The target is a bacterial DUF3606 domain-containing protein, possibly a single domain of it.

Target sequence: MSKLTTDEREDIPKSKFALPEERKYPIEDKAHARNAKARAAQQAKAGNLSAADKRKVDAKADQVLKGR

Its site is a helical surface where small alanines lie among positively charged arginines and lysines. An 88-residue minibinder meets it with its second and third helices and the loop between them.

Starting binder: SSARLKRLAEILKPIVPEKKAIIAKLNLSPSDKANYNVYPDTMVEIFENEPGGGDEEEMSDEEILSPTLKDFDSEVEEAKKKAAKAAQ

Predicted structure:
């Protein structure tokens, strides 16, 4: 299983996701943060993700990438 | 940097058409086919705009791409499951 299932997703703390309430876009390390930004950009282009949510994903992923 | 980004894009380039071809042959709506995530150009954009010079960590290319490659494989498998249910 390369993608988290719904059950596996609920075992992970909400803070590990860029959209915590939906448990979407894991950002637990820099590799996941980069993937989350790329996935969010594609979903926004497809019309499946709002610009506001894309900005949230970008902001949270950028915090991980900076490593503060 | 650009060199790291270029290598990562080259790794993704042959994978993306392969996965898209599998999804394109399924009995799914065009909207569903578009939503199964196979996305090399947004990875290029992210690496070009990455804050803080992300290449300094020297992670292996496979480690950096692993969540993306797992997502591609999962999306293909989920598309196959959806098409199979529609055929039943």
């Amino acid at each position: 299983m390369s993608k988290l299932t719904t059950d596996e997703r609920e075992d992970i703390p909400k803070s590990k996701f860029a959209l915590p309430e939906e448990r979407k876009y894991p950002i637990e390390d820099k590799a996941h943060a980069r993937n989350a930004k790329a996935r969010a950009a594609q979903q926004a282009k497809a019309g499946n993700l709002s610009a506001a949510d894309k900005r949230k994903v970008d902001a949270k992923a950028d915090q991980v990438l900076k490593g503060r | 940097s650009s060199a790291r980004l270029k290598r990562l894009a080259e790794i993704l380039k042959p994978i993306v058409p392969e996965k898209k071809a599998i999804i394109a042959k399924l009995n799914l709506s065009p909207s569903d086919k578009a939503n199964y995530n196979v996305y090399p150009d947004t990875m290029v954009e992210i690496f070009e705009n990455e804050p803080g010079g992300g290449d300094e960590e020297e992670m292996s290319d496979e480690e950096i791409l692993s969540p993306t490659l797992k997502d591609f494989d999962s999306e293909v498998e989920e598309a196959k499951k959806k098409a199979a249910k529609a055929a039943q």

All structures and outcomes here are computed predictions about the interface, with nothing measured.

## Mutant 1: P51E

The binder's loop residue Pro51 has no steady target contact. Due to P51E, the predicted interaction is reinforced, and this becomes the baseline. Glu51 finds no partner either, but the pose shifts: binder Glu75 gains packing with target Arg39 and a hydrogen bond to Gln42, while binder Tyr39 and Thr42 lose some contacts. Extra negative charge may suit this basic site.

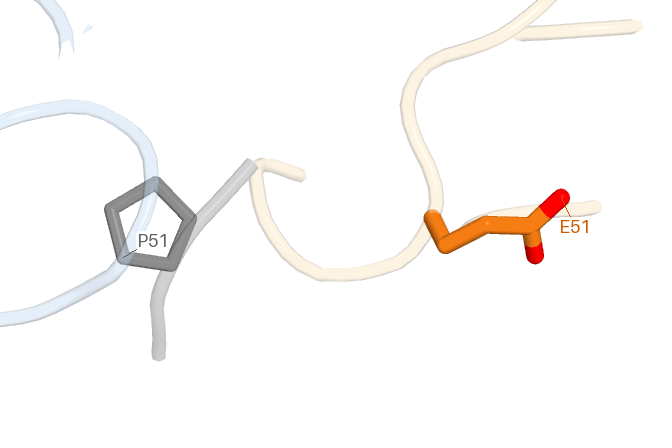
P51E, with old side chain gray and new orange; target residues, elsewhere blue, are too distant to appear. The close-ups each come from a single predicted structure, whose polar contacts are dashed; the discussion ignores those that don't recur across predictions.

## Mutant 2: I46E and P67I

Ile46 in helix 2 rests against target Arg34 and Ala38, and Pro67 in helix 3 against target Ala31. Here the pair sharply lowers predicted binding. No reliable pose emerges. Burying a carboxylate against alanine could be costly, though either mutation may be responsible.

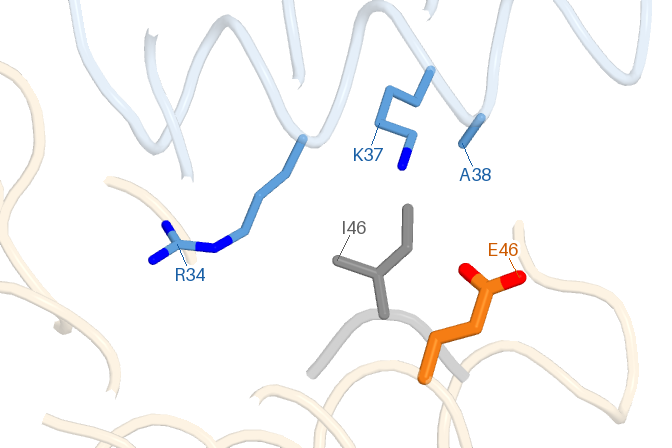
I46E overlaid on the baseline pose, by target Arg34, Lys37 and Ala38.

## Mutant 3: Y39F and M43V

In helix 2, Tyr39 hydrogen-bonds to target Asn35 and covers Ala38 and Arg39; binder Met43 meets target Arg34 and Ala38. The pair's expected effect on affinity is strongly detrimental. The binder cannot be placed confidently. Shorter, branched valine may fit poorly, but its effect is not separated from the hydroxyl's loss.

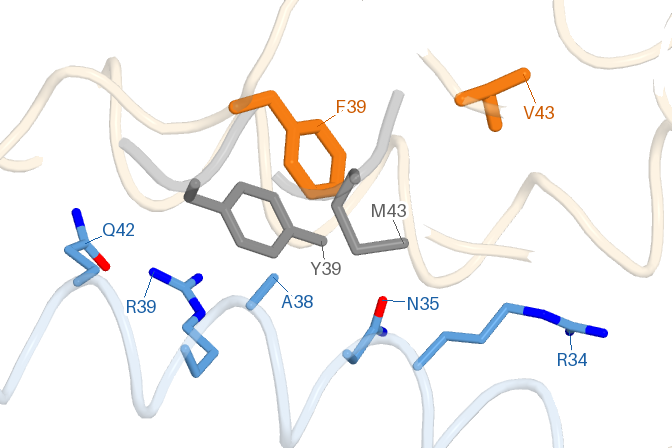
Y39F and M43V overlaid near target Arg34, Asn35, Ala38 and Arg39.

## Mutant 4: V38W

Val38 in helix 2 nestles against target Ala41, Gln42 and Lys45. V38W is a probable impairment to modelled binding. Tryptophan keeps the first two contacts but loses Lys45, suggesting that a compact side chain fits better.

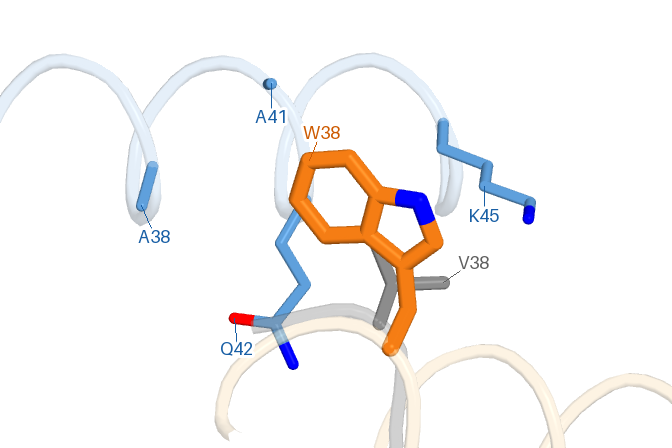
V38W beside target Ala41, Gln42 and Lys45.

## Mutant 5: Y36T and D71R

Tyr36 in helix 2 grazes target Gln42. Asp71 in helix 3 hydrogen-bonds to target Asn35 and forms a salt bridge with Arg39. For this pair, predicted binding is far lower. The pose is uncertain, possibly because the new arginine repels target Arg39, although Y36T may contribute.

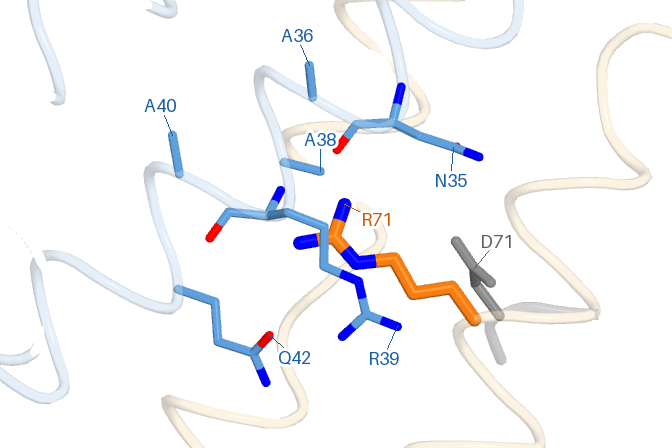
D71R overlaid near target Asn35 and Arg39.

## Mutant 6: E50P

Loop residue Glu50 forms a salt bridge with target Arg34. With E50P, the modelled interaction is essentially undisturbed, and the baseline stays. Proline makes no lasting contact, so this particular bridge appears dispensable.

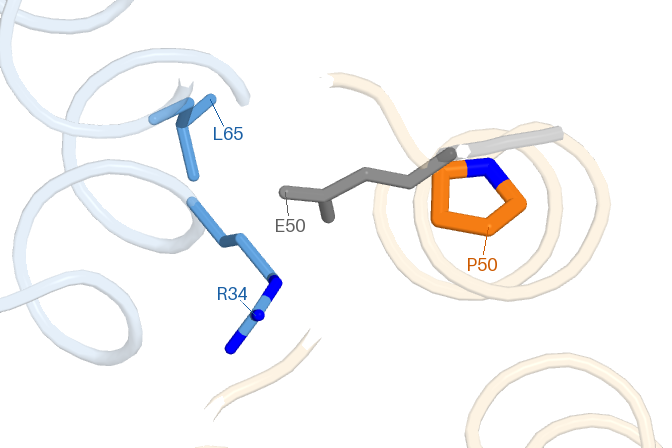
E50P with target Arg34 and Leu65.

## Mutant 7: Y39Q and E50R

Binder Tyr39 engages target Asn35, Ala38 and Arg39, while binder Glu50 pairs with target Arg34. Here the mutations greatly lower computed binding. No dependable complex results. Losing the ring's flat packing surface, setting arginine against arginine, or both could explain it.

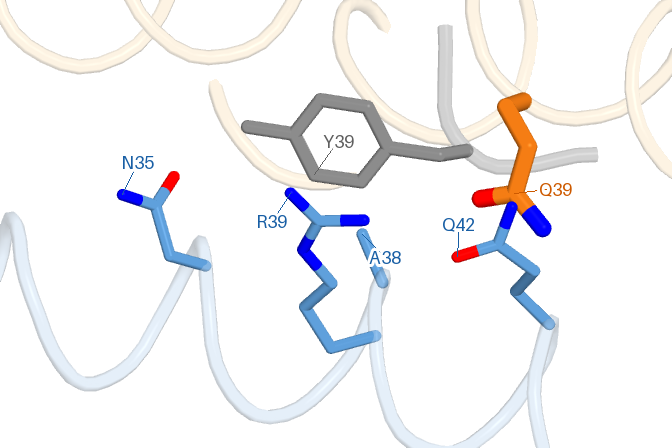
Y39Q overlaid near target Asn35, Ala38 and Arg39.

## Mutant 8: M43S and D71L

Binder Met43 lies against target Arg34 and Ala38; binder Asp71 bonds with target Asn35 and Arg39. The predicted effect on affinity is severely detrimental. The binder's placement is unresolved. Small, polar serine may fail to replace methionine's packing, though leucine's role is unknown.

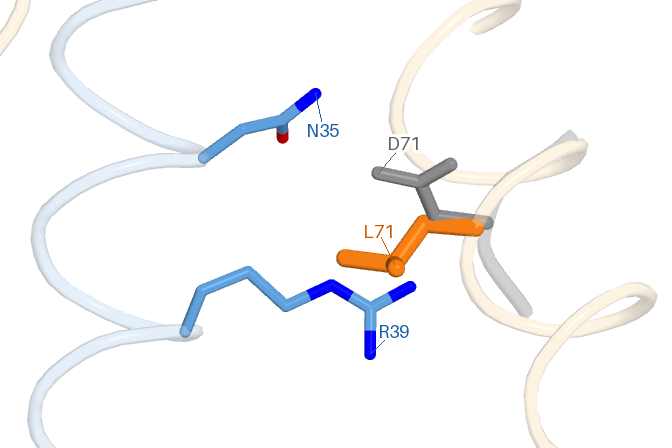
D71L overlaid near target Asn35 and Arg39.

## Mutant 9: N35L and D55Q

The binder's own Asn35, in helix 2, brushes target Gln42 and Ala46; its loop residue Asp55 forms a salt bridge with target Arg34. Together the mutations are a probable major impairment to predicted binding. No convincing pose remains. Neutralizing the loop's acid may hurt, as may placing leucine at the interface's edge.

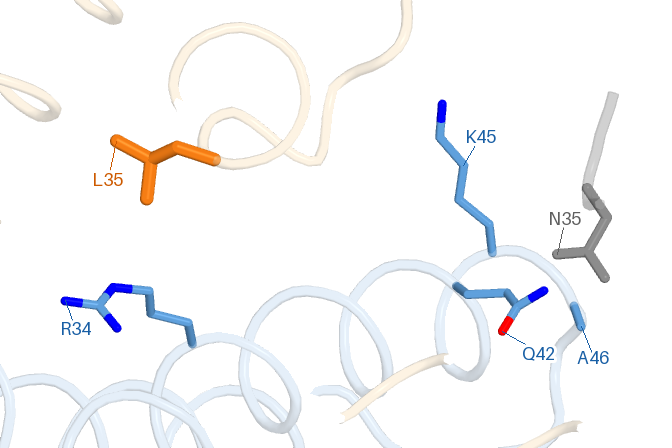
N35L overlaid near target Gln42, Lys45 and Ala46.

## Mutant 10: S74E and E75D

In helix 3, Ser74 skims target Arg39, while Glu75 packs and forms a salt bridge with it and hydrogen-bonds to target Gln42. For this pair, predicted binding is higher, and both join the baseline. Asp75 retains only the salt bridge, and Glu74 just reaches target Met1. The contacts do not explain the gain; added negative charge might.

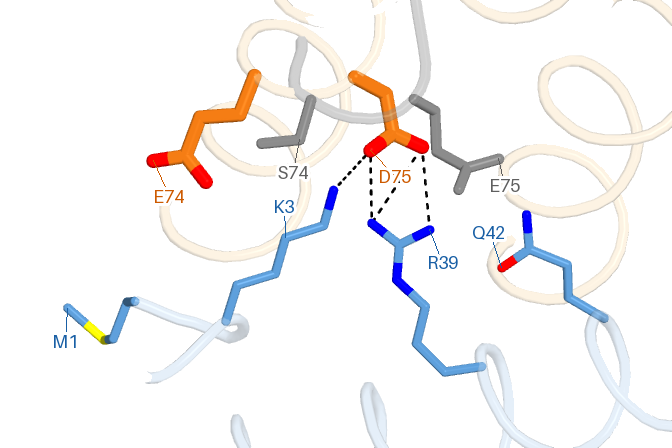
S74E and E75D with target Met1, Lys3, Arg39 and Gln42.

## Mutant 11: F47K

Phe47 in helix 2 leans on target Arg34. Due to F47K, the computed interaction is badly undermined. The complex has no trustworthy pose. An aromatic ring can lie favorably along arginine, whereas lysine probably sacrifices that packing and adds repulsion.

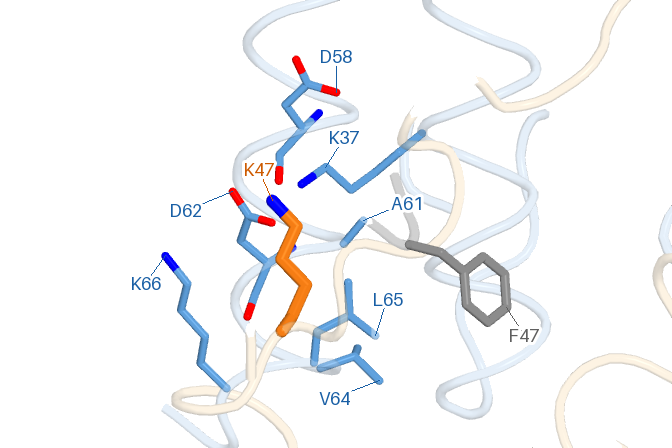
F47K overlaid near target Lys37, Asp62 and Leu65.

## Mutant 12: E56W

Loop residue Glu56 only grazes target Lys30. Here E56W steeply lowers predicted binding. The binder finds no clear placement. So slight a contact does not explain this, but lost charge or a loop distorted by tryptophan's bulk could.

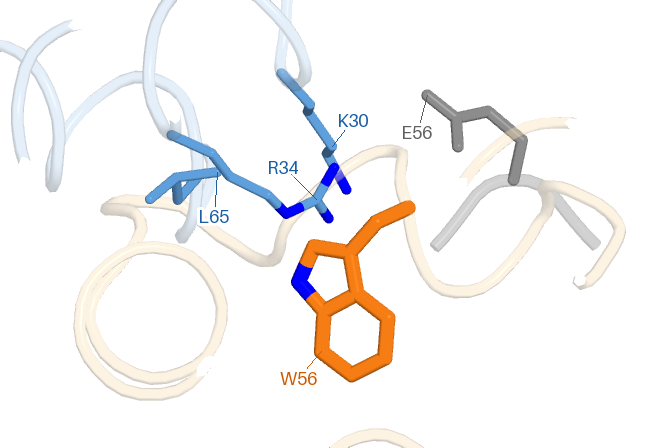
E56W overlaid near target Lys30, Arg34 and Leu65.

## Mutant 13: P40F and D71Y

Pro40 in helix 2 has no steady contact, and binder Asp71 now only brushes target Met1, Asn35 and Arg39. The expected effect on affinity is strongly beneficial, and both mutations enter the baseline. Tyr71 packs against target Asn35, while Phe40 stays off the target. Binder Asp55 gains a salt bridge to target Lys30, and binder Met43 leaves target Ala38. The new ring contact may help, as may removing a proline from a helix; neither is isolated.

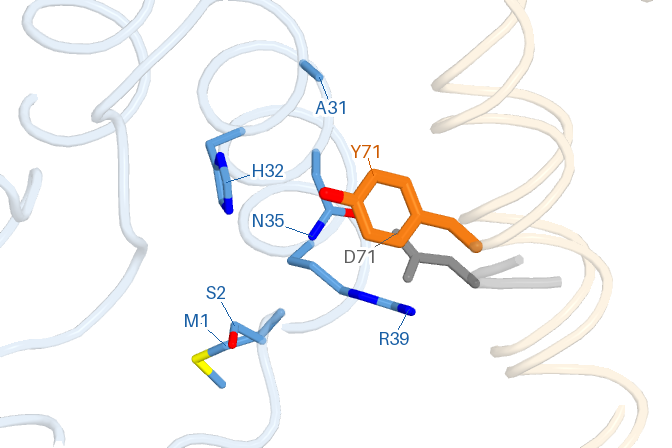
D71Y with target Met1, Asn35 and Arg39.

## Mutant 14: F47E and G53Y

Binder Phe47 rests on target Arg34, and loop residue Gly53 lightly meets target Lys30 and Leu65. The pair is a probable severe impairment to modelled binding. No pose is credible. An acid may be no substitute for the ring, or the loop may need glycine's flexibility.

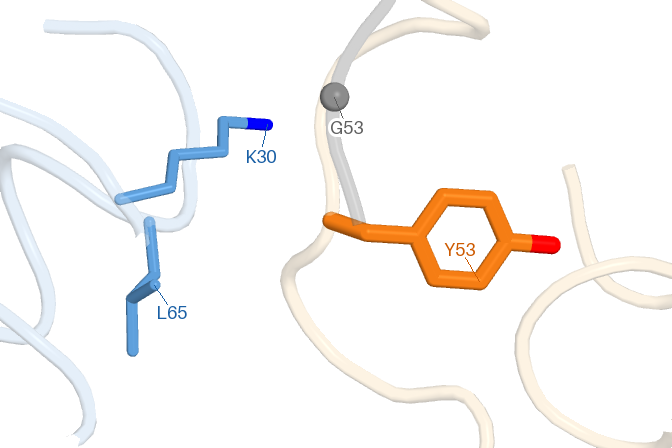
G53Y overlaid near target Lys30 and Leu65.

## Mutant 15: Y39F and Y71T

Both binder tyrosines touch target Asn35, Tyr39 by a hydrogen bond and Tyr71 by packing. For this pair, predicted binding is about steady, and the baseline stays. Phe39 loses the bond but still covers target Ala38 and Arg39; Thr71 hydrogen-bonds to the backbone of target Met1. Unless that bond compensates, the Tyr39 hydroxyl seems optional, which casts suspicion on M43V in mutant 3.

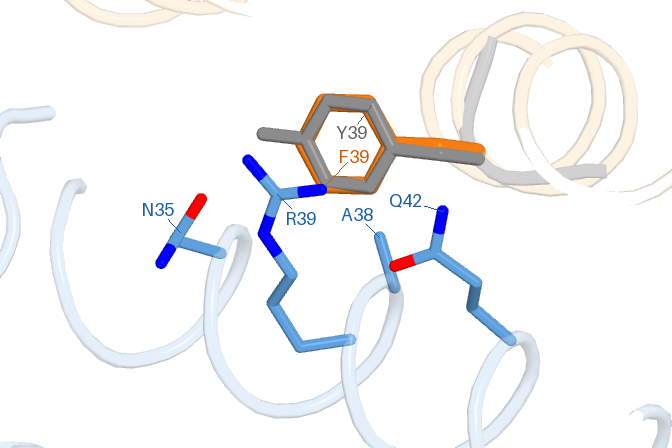
Y39F with target Asn35, Ala38 and Arg39.

## Mutant 16: Y39S and G53W

Binder Tyr39 spans target Asn35, Ala38 and Arg39, while binder Gly53 skims target Lys30 and Leu65. Due to these mutations, the predicted interaction is deeply undermined. Confidence in the pose is lost. Serine probably leaves the ring's patch uncovered, and tryptophan may crowd the loop.

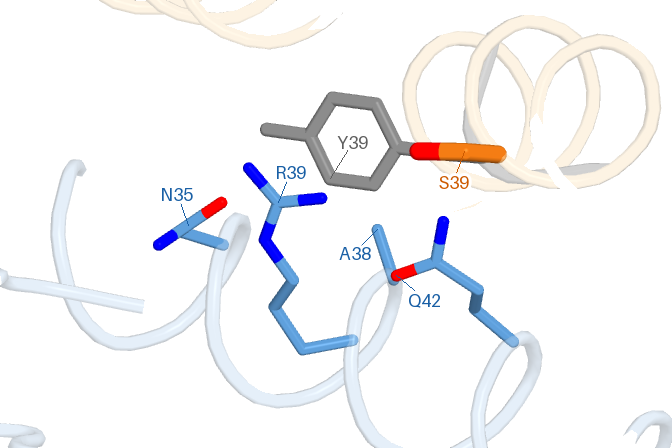
Y39S overlaid near target Asn35, Ala38 and Arg39.

## Mutant 17: Y39N

Binder Tyr39, over target Asn35, Ala38 and Arg39, now changes alone. Here Y39N greatly lowers predicted binding. Asparagine scarcely reaches target Ala38, Arg39 and Gln42, and binder Thr42 loses its packing with target Ala41. Set beside the tolerated phenylalanine, this suggests that the ring matters more than hydrogen bonding.

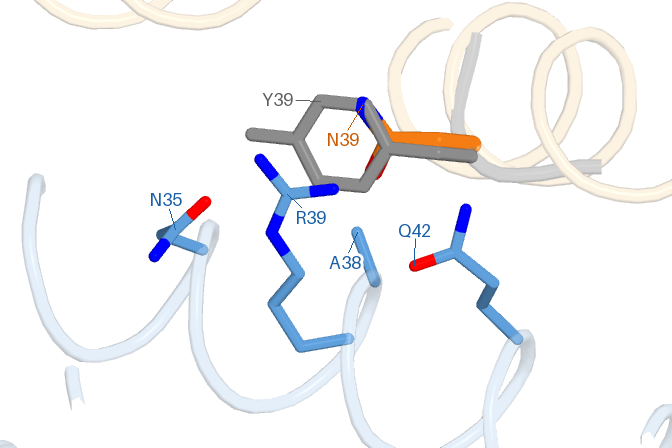
Y39N with target Asn35, Ala38, Arg39 and Gln42.

## What the predictions favor

The best design is mutant 13, carrying P40F, P51E, D71Y, S74E and E75D. Its interface is confidently modelled, and its predicted binding is far better than the starting binder's.

Final binder: SSARLKRLAEILKPIVPEKKAIIAKLNLSPSDKANYNVYFDTMVEIFENEEGGGDEEEMSDEEILSPTLKYFDEDVEEAKKKAAKAAQ

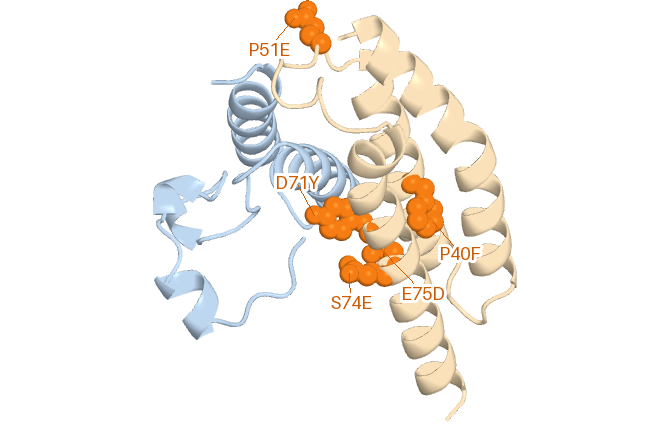
The final complex, target pale blue and binder pale orange, with mutated side chains as orange spheres.

The predictions favor a helix 2 that packs closely around target Arg34, Ala38 and Ala41. On the binder, that means aromatic rings at 39 and 47, compact valine at 38, and probably Met43 and Ile46, though these two change only in double mutants. Phe40 and Tyr71 are favored together, although 71 may not need a ring.

Around this core, they favor acids: binder Asp55 and Glu56 toward target Lys30 and Arg34, binder Asp75 toward target Arg39, and binder Glu51 even without direct contact. The binder's Glu50 appears replaceable. The changes to avoid, by these predictions, are smaller polar residues at 39, tryptophan at 38 or 56 and lysine at 47. On weaker evidence from paired mutations, so are bulky residues at 53 and further positive charges facing the target's arginines.